# Editing an antibody Fv against a phage tail protein

The starting design is an antibody Fv that sits with both its heavy chain (HC) and light chain (LC) against a phage tail protein from Enterobacteriaceae, possibly a single domain of it.

Target: MNYVYSAKNNVFFPVILLDSYKAAGWDTSDVVPVEESVQVEFTTYKKGKICTPGADGMPAWGDVPIVTPPHGDGDAVSPESLAL

Starting design: VH: QVQLVQSEAEVKKPGSSVKVSCKASGGNFGRYVISWVRQAPGQGLEWMGGIDLLYGTTNYAQKFQGRVTITADKSTSTAYMELSSLRSEDTAVYYCARDGDLGASFRFGDLGYWGQGTLVTVSS VL: DIQMTQSPSSLSASVGDRVTITCRASQSIGEMLNWYQQKPGKAPKLLIYAEDILVSGVPSRFSGSGSGTDFTLTISSLQPEDFATYYCQQSNRDPATFGQGTKVEIK

A model of the two together, with the target as the first chain:
């Protein structure tokens, strides 16, 4: 249940799996230990907020960015348009 | 700009399997959840399962448990959904979708980005 | 699993009408409720997340309300481009279940 935080990646890595992430190509050079209560806080739902790197390299709350999720200009395939 | 591009439509016989691909571009592949949602002709949306790309963990709807396998290949930024023991009732459009990066609830549902869909037709 | 029930299954309305669609969860989901729009031939599009937060670019005539088990999508003045099928979806726990959909048709 011990975690480290990477501000570069904005992720919490389990300490016991850290070498596995390094072997998989993650940059783990900036990780810092964090208390379990910090990891729990910043991975628990908070309306309108996301975890972002703070100026001190620790997790902080930021506002959810404005999202414009267009799916491309072309038509998607739907069941109604593909009647047999 | 996030984009999910799925493999082409397939026609399959009952009892066979299908594997649909979903290639992601834009954003950091490996830190989000990819979900699979299907829609039978004239029917609603049905969540099938998903993969947390950071931890490699999968979760499946009970209806599909034992028939669906969701995997990913980080080197190609591609997620896969394989459905086995196909029946005519499995004829549907299969969508991949990614969380919208909309806060701490990204695991399960804020599906902000969708692929174009892949029609799978199961007929004898 | 949390069951999501939408009402009505379909409705007919005219341009300019106020349209209300309801969604009920079989158990409390707090405010973790999303709304999607789907037009024929297209993938679903996320309109509203966290019960009442509009996705950027979604017109302000769309609004969400509710909490716990009872939720409402409102279109304050229906436009021609709003004729579509609307789905609610809970994001509180696995599996992230959808409502059965509400088809909004031109009268």
């Amino acid at each position: 249940m011990n975690y480290v935080y990477s501000a570069k990646n904005n992720v919490f890595f389990p300490v016991i799996l850290l070498d596995s992430y390094k072997a998989a190509g993650w940059d783990t050079s900036d990780v810092v230990p964090v208390e379990e209560s910090v990891q729990v806080e910043f991975t628990t739902y908070k309306k309108g907020k996301i975890c972002t790197p703070g100026a001190d390299g620790m997790p902080a709350w930021g506002d959810v960015p404005i999202v414009t999720p267009p799916h491309g200009d072309g038509d998607a395939v739907s069941p109604e348009s593909l009647a047999l | 700009q996030v984009q999910l591009v799925q493999s082409e439509a397939e026609v399959k016989k009952p009892g066979s399997s299908v594997k649909v691909s979903c290639k992601a571009s834009g954003g950091n592949f490996g830190r989000y959840v990819i979900s699979w949602v299907r829609q039978a002709p004239g029917q609603g949306l049905e969540w099938m399962g998903g993969i947390d790309l950071l931890y490699g963990t999968t979760n499946y709807a009970q209806k599909f448990q034992g028939r669906v396998t969701i995997t990913a290949d980080k080197s190609t930024s591609t997620a896969y959904m394989e459905l086995s023991s196909l029946r005519s009732e499995d004829t549907a459009v299969y969508y991949c979708a990614r969380d919208g990066d909309l806060g701490a609830s990204f695991r399960f549902g804020d599906l902000g980005y969708w692929g174009q869909g892949t029609l799978v037709t199961v007929s004898s | 699993d949390i069951q999501m029930t939408q009402s009505p299954s379909s409705l007919s309305a005219s341009v300019g009408d106020r349209v209300t669609i309801t969604c009920r969860a079989s158990q409390s989901i707090g405010e973790m409720l999303n709304w999607y729009q789907q037009k024929p031939g297209k993938a679903p599009k996320l309109l509203i997340y966290a019960e009442d937060i509009l996705v950027s670019g979604v017109p302000s005539r769309f609004s969400g309300s509710g909490s716990g088990t009872d939720f409402t999508l409102t279109i304050s003045s229906l436009q021609p481009e709003d004729f579509a099928t609307y789905y609610c979806q809970q994001s509180n726990r696995d599996p992230a279940t959808f409502g059965q959909g509400t088809k909004v048709e031109i009268k």

Binder residues carry HC or LC, and unprefixed residues belong to the target. Numbering is sequential along each chain and follows no antibody scheme. The structures and binding effects described here, however plausible, are computed and have not been measured.

HC R31 and HC Y55 hydrogen-bond to the backbone at N9 and F12 respectively, while HC L54 rests on V11 and W26. The light chain gathers around K47, with salt bridges from HC-distal loop residues LC E51 and LC D52, and LC M32 meets Y45. Both chains touch the stretch from V64 to P69, and framework residues reach the target's C-terminal end.

Each round edits the parent, the best design so far, and is compared with it.

## Round 1: HC G30A + HC Y55N + LC I53H

Predicted binding strength for this variant is lower than for the parent, which is kept. In the parent, HC G30 grazes W26, HC Y55 bonds to the F12 backbone and LC I53 leans on K47. The variant cannot be placed reliably, so its contacts are unknown. Asparagine may be too short to reach F12, but no edit is isolated.

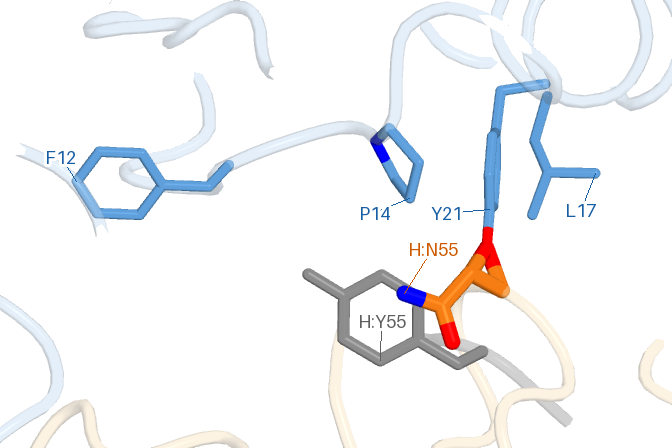
HC Y55N near F12, P14 and Y21, with the old side chain gray, the new one orange and target residues blue. Dashes in these pictures mark polar contacts in a single prediction; only those that persist from model to model count as bonds in the text.

## Round 2: HC R31K + HC L54F

This variant is predicted to bind far more strongly than the parent, and both edits carry forward. HC K31 keeps the bond to N9 and adds contact with V11 and W26. HC F54 retains leucine's contacts, including a backbone hydrogen bond to Y21, and also lies against F13 and Y21. A phenyl ring plausibly fills this aromatic patch better, though either edit could supply the gain.

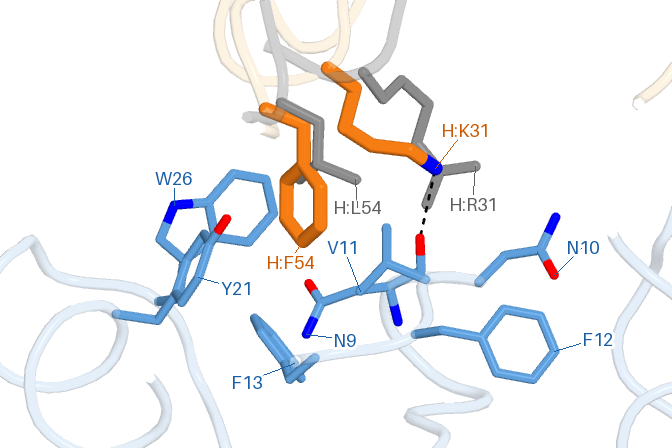
HC R31K + HC L54F among N9, V11, F13, Y21 and W26.

## Round 3: LC M32Q

Modelled binding under LC M32Q is improved, and the edit joins the parent. This CDR-L1 residue rests on Y45 before and after, so the contacts do not explain the gain. A polar amide may suit the surroundings of the tyrosine better than methionine's thioether.

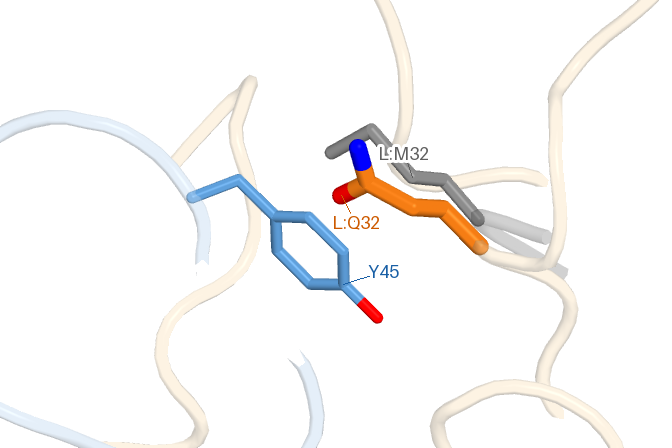
LC M32Q beside Y45.

## Round 4: HC Y113V + LC Q32L + LC D52Q

Computed binding strength for this variant is far lower than for the parent, and the edits are dropped. They alter the residues meeting V67, Y45 and K47 respectively, and no dependable bound arrangement emerges. Removing a ring beside V67, an amide beside Y45 or a negative charge beside K47 could each contribute.

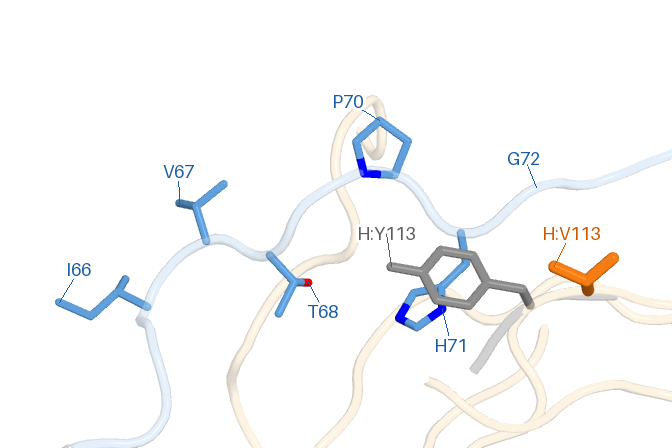
HC Y113V near I66, V67 and T68.

## Round 5: HC Y55R + LC Y49F

This variant is expected to bind far less strongly than the parent, which stays. LC F49 touches V64 as the tyrosine does. HC R55 gives up the F12 bond and the parent's contact with P14, only brushing Y21, and LC A50 loses its backbone bond to K47. These losses seem to outweigh new contacts from HC V93 and HC A104.

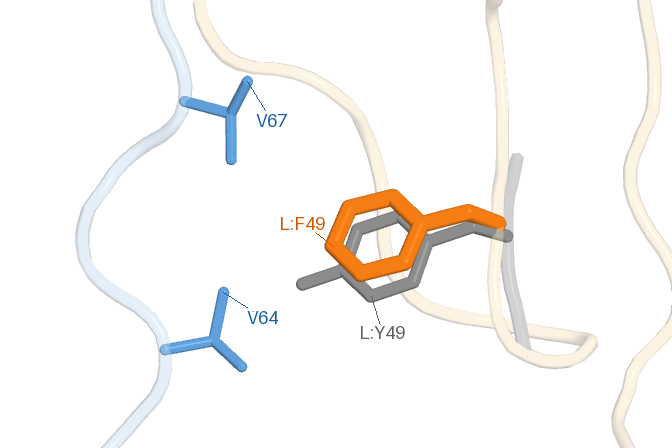
LC Y49F beside V64 and V67.

## Round 6: LC Q32F

Predicted binding under LC Q32F is severely impaired, so glutamine stays. Phenylalanine still meets Y45, leaving the drop unexplained by contacts. The site may tolerate a rigid, nonpolar ring poorly, even with an aromatic partner available.

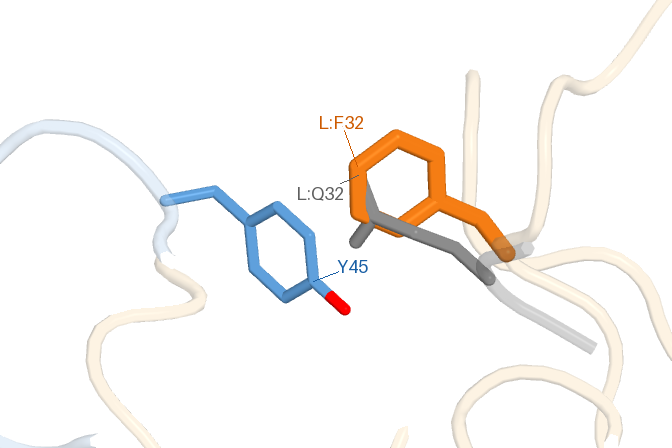
LC Q32F beside Y45.

## Round 7: LC E31A + LC A50V + LC S56R

Modelled binding strength for this variant falls far below the parent's, and the edits are discarded. LC A31 keeps glutamate's contact with K47 but loses Y45, hydrogen bond included. LC V50 touches Y45 in place of K47, giving up alanine's backbone bond. LC R56 engages I66, V67 and T68, where serine makes only glancing contact. That gain apparently cannot offset the disruption around Y45 and K47.

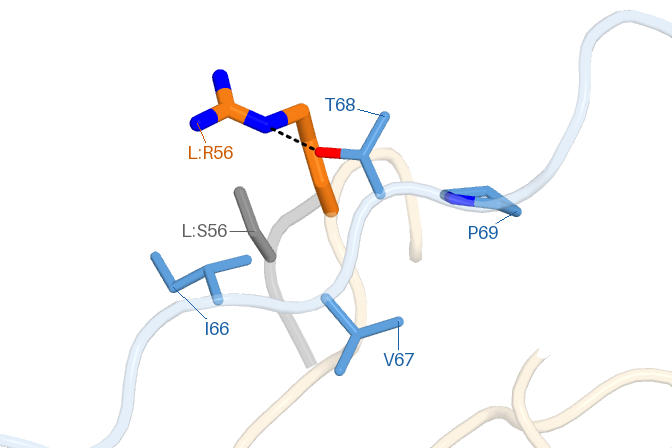
LC S56R along I66, V67, T68 and P69.

## Round 8: LC Y49P + LC D52G + LC I53V

This variant is computed to bind much less strongly than the parent and is set aside. LC P49 loses V64, LC G52 loses the K47 salt bridge, and LC V53 meets V67 instead of K47. LC A50 also lets go of K47. Dismantling the lysine's surroundings is a likely cost, and proline and glycine may also reshape CDR-L2.

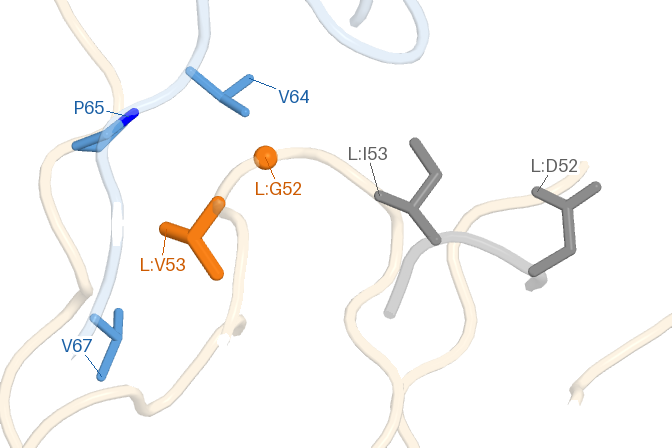
LC D52G + LC I53V near V64, P65 and V67, with the old binder laid onto the new pose.

## Round 9: HC G100M + HC G112A + LC E31D

Predicted binding under these edits is improved, and all three carry forward. The two CDR-H3 glycines scarcely reach V67, whereas HC M100 and HC A112 both settle against it. LC D31 preserves glutamate's contacts with Y45 and K47. Elsewhere, HC A104 gains F12 and C51, and HC S105 bonds to the T43 backbone. The added side chains may bury the valine and steady the loop, but individual contributions are unresolved.

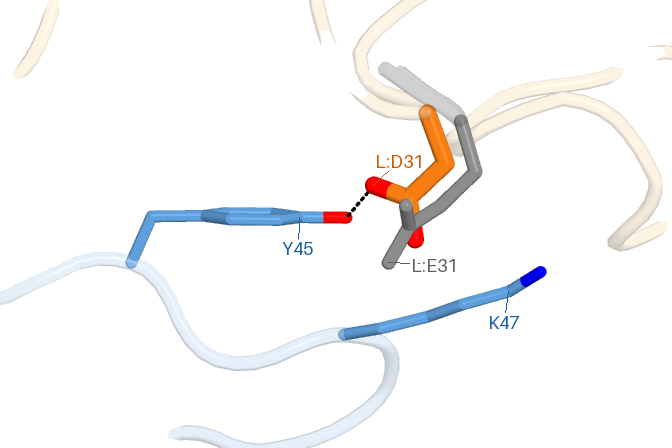
LC E31D beside Y45 and K47.

## Round 10: HC K31R + LC Q32M

Expected binding strength for this variant is far lower than for the parent, which is retained. Both edits restore starting residues and keep the parent's direct contacts, so those contacts offer no explanation. HC D101 loses P65 and HC S105 loses its T43 bond, suggesting an indirect effect on CDR-H3.

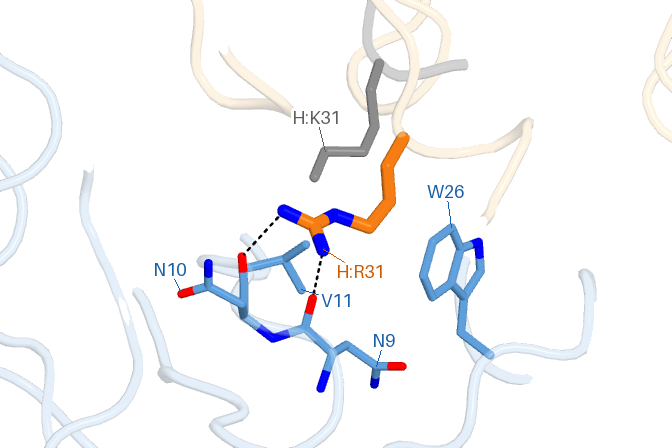
HC K31R near N9, V11 and W26.

## Round 11: LC Q32Y + LC Y49N

This variant is predicted to bind far less strongly than the parent, and neither edit is kept. LC Y32 stays against Y45, but LC N49 loses V64 and finds no stable partner. CDR-H3 also loses contacts with P65 and C51 and the HC S105 bond. A ring at LC position 32 may again be unfavorable, although uncovering V64 could matter too.

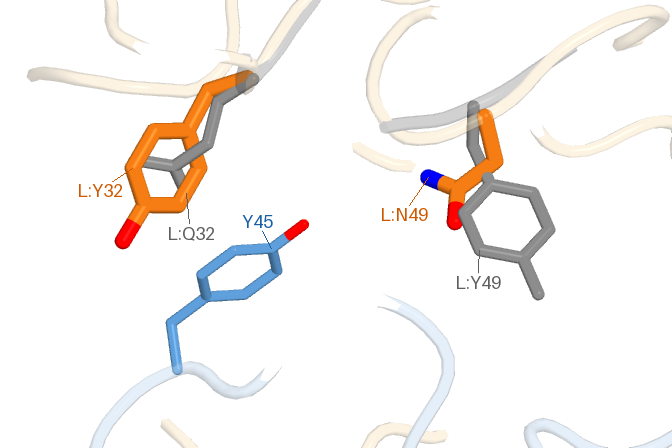
LC Q32Y + LC Y49N with Y45, the old binder laid onto the new pose.

## Round 12: HC F54I + LC Q32Y + LC A50E

Computed binding under these edits is greatly impaired, and the parent stands. The variant has no trustworthy placement. Judging from the parent, the edits remove a ring from the F13, Y21 and W26 patch, add one beside Y45, and enlarge the small residue against K47. Any of these could be costly.

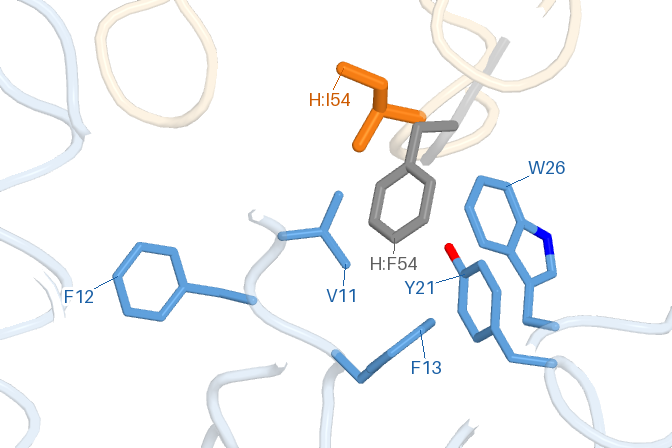
HC F54I among V11, F13, Y21 and W26, with the variant laid onto the parent's pose.

## Round 13: HC F54Y + HC Y55W

Predicted binding strength for this variant is much lower than for the parent, so both edits are dropped. HC Y54 keeps V11 and W26 but loses F13 and Y21. HC W55 trades the F12 bond and P14 for contact with Y21, and HC K31 comes away from V11 and W26. The patch seems sensitive to ring size and the placement of polar groups.

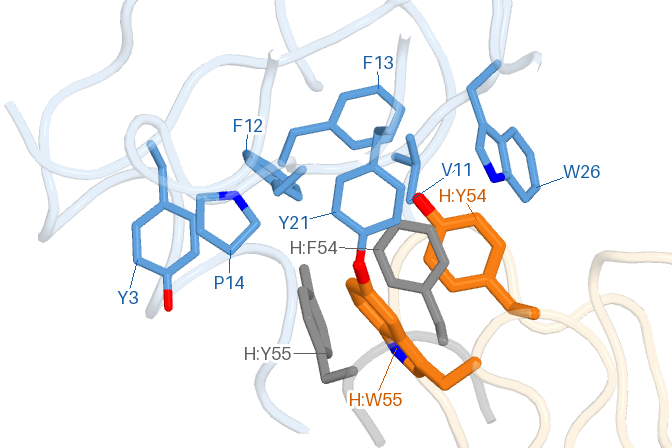
HC F54Y + HC Y55W among V11, F12, F13, P14, Y21 and W26.

## Round 14: HC D101Y

The HC D101Y variant is modelled as binding less strongly than the parent and is not kept. Aspartate lies against P65, whereas tyrosine meets I50 and the binder shifts. HC A104 loses F12 and C51, and HC S105 loses its T43 bond. The larger side chain probably unseats CDR-H3.

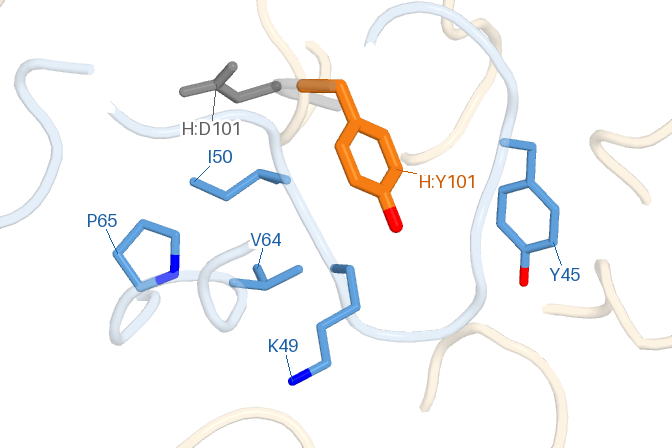
HC D101Y near I50, V64 and P65.

## Round 15: HC D101M

Expected binding under HC D101M is impaired, so aspartate remains. Methionine exchanges P65 for I50 and V64, again shifting the binder and costing the same HC A104 and HC S105 contacts. Since a flexible chain fares like a ring, the position may need aspartate's small size, its charge or both.

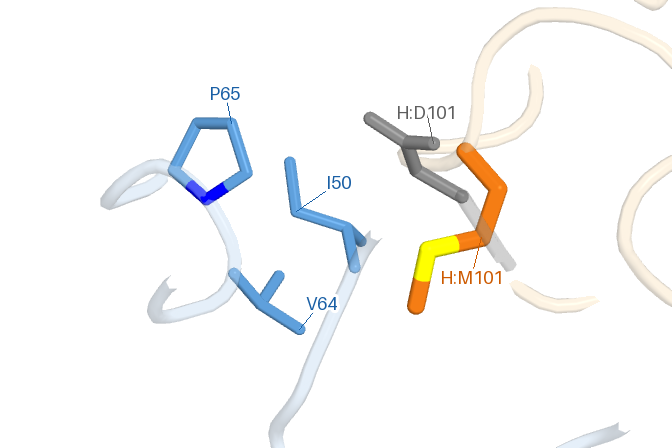
HC D101M near I50, V64 and P65.

## Round 16: HC Y55L + LC V55Y

Computed binding strength for this variant is lower than for the parent, which stays. LC Y55 touches V67 as valine does, while HC L55 loses F12 and P14 and only skims Y21. HC S105 switches its bond from T43 to F42, and LC S56 gains one to V67. The missing F12 bond is a plausible cost, as are lost contacts at HC M100 and HC D101.

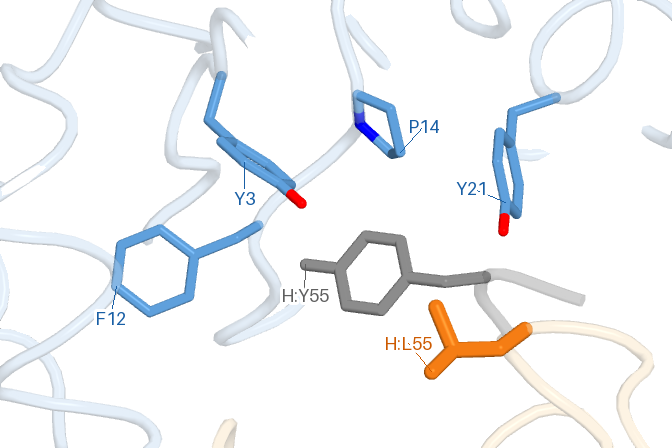
HC Y55L near F12, P14 and Y21.

## Round 17: HC Y55F

The HC Y55F variant is predicted to bind far less strongly than the parent, so tyrosine is kept. With only the hydroxyl removed, the F12 bond disappears and the ring moves from P14 to F13 and Y21. Neighboring HC F54 loses its hold on Y21. The hydroxyl probably anchors CDR-H2, consistent with the decline of every variant that replaces this tyrosine.

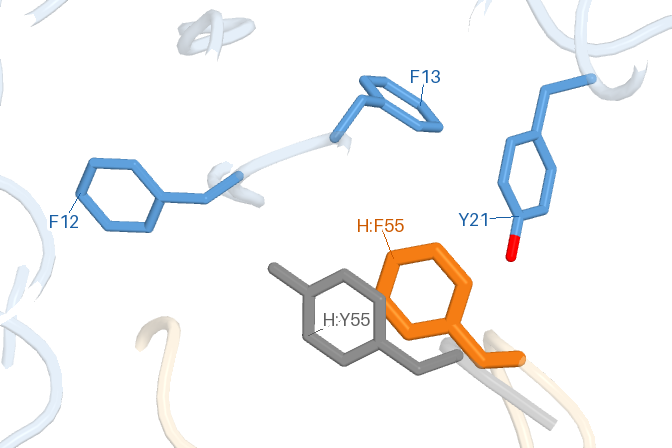
HC Y55F near F12, F13 and Y21, with the old binder laid onto the new pose.

## The final design

The best design comes from round 9 and carries HC R31K + HC L54F + HC G100M + HC G112A + LC E31D + LC M32Q. It is predicted to bind far more strongly than the starting design, with a confidently modelled interface.

Final design: VH: QVQLVQSEAEVKKPGSSVKVSCKASGGNFGKYVISWVRQAPGQGLEWMGGIDLFYGTTNYAQKFQGRVTITADKSTSTAYMELSSLRSEDTAVYYCARDMDLGASFRFGDLAYWGQGTLVTVSS VL: DIQMTQSPSSLSASVGDRVTITCRASQSIGDQLNWYQQKPGKAPKLLIYAEDILVSGVPSRFSGSGSGTDFTLTISSLQPEDFATYYCQQSNRDPATFGQGTKVEIK

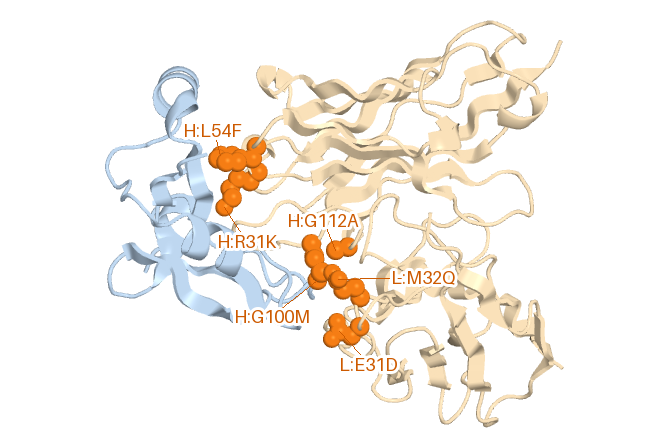
The final complex, with the target pale blue, the binder pale orange and side chains that differ from the start as orange spheres.

## What this target wants from a binder

At the patch formed by V11, F13, Y21 and W26, the predictions favor HC F54 together with HC K31, pairing a nonpolar ring with a long side chain that bonds to N9. Beside them, HC Y55 supplies a hydroxyl for the F12 backbone.

Around Y45 and K47, they favor polar LC Q32, small LC A50 and acidic LC D31, LC E51 and LC D52, though LC E51 is never varied. Along V64 to V67, they favor hydrophobic cover from LC Y49, HC M100 and HC A112, with compact HC D101 at P65. Single edits support LC Q32, HC Y55 and HC D101, while the other preferences rest on combined edits and contacts.

The predictions disfavor replacing HC Y55, putting a ring at LC position 32, enlarging HC D101 and stripping partners from K47. They favor keeping HC A104 against F12 and C51 and HC S105 bonded to T43 over trading those contacts for new ones.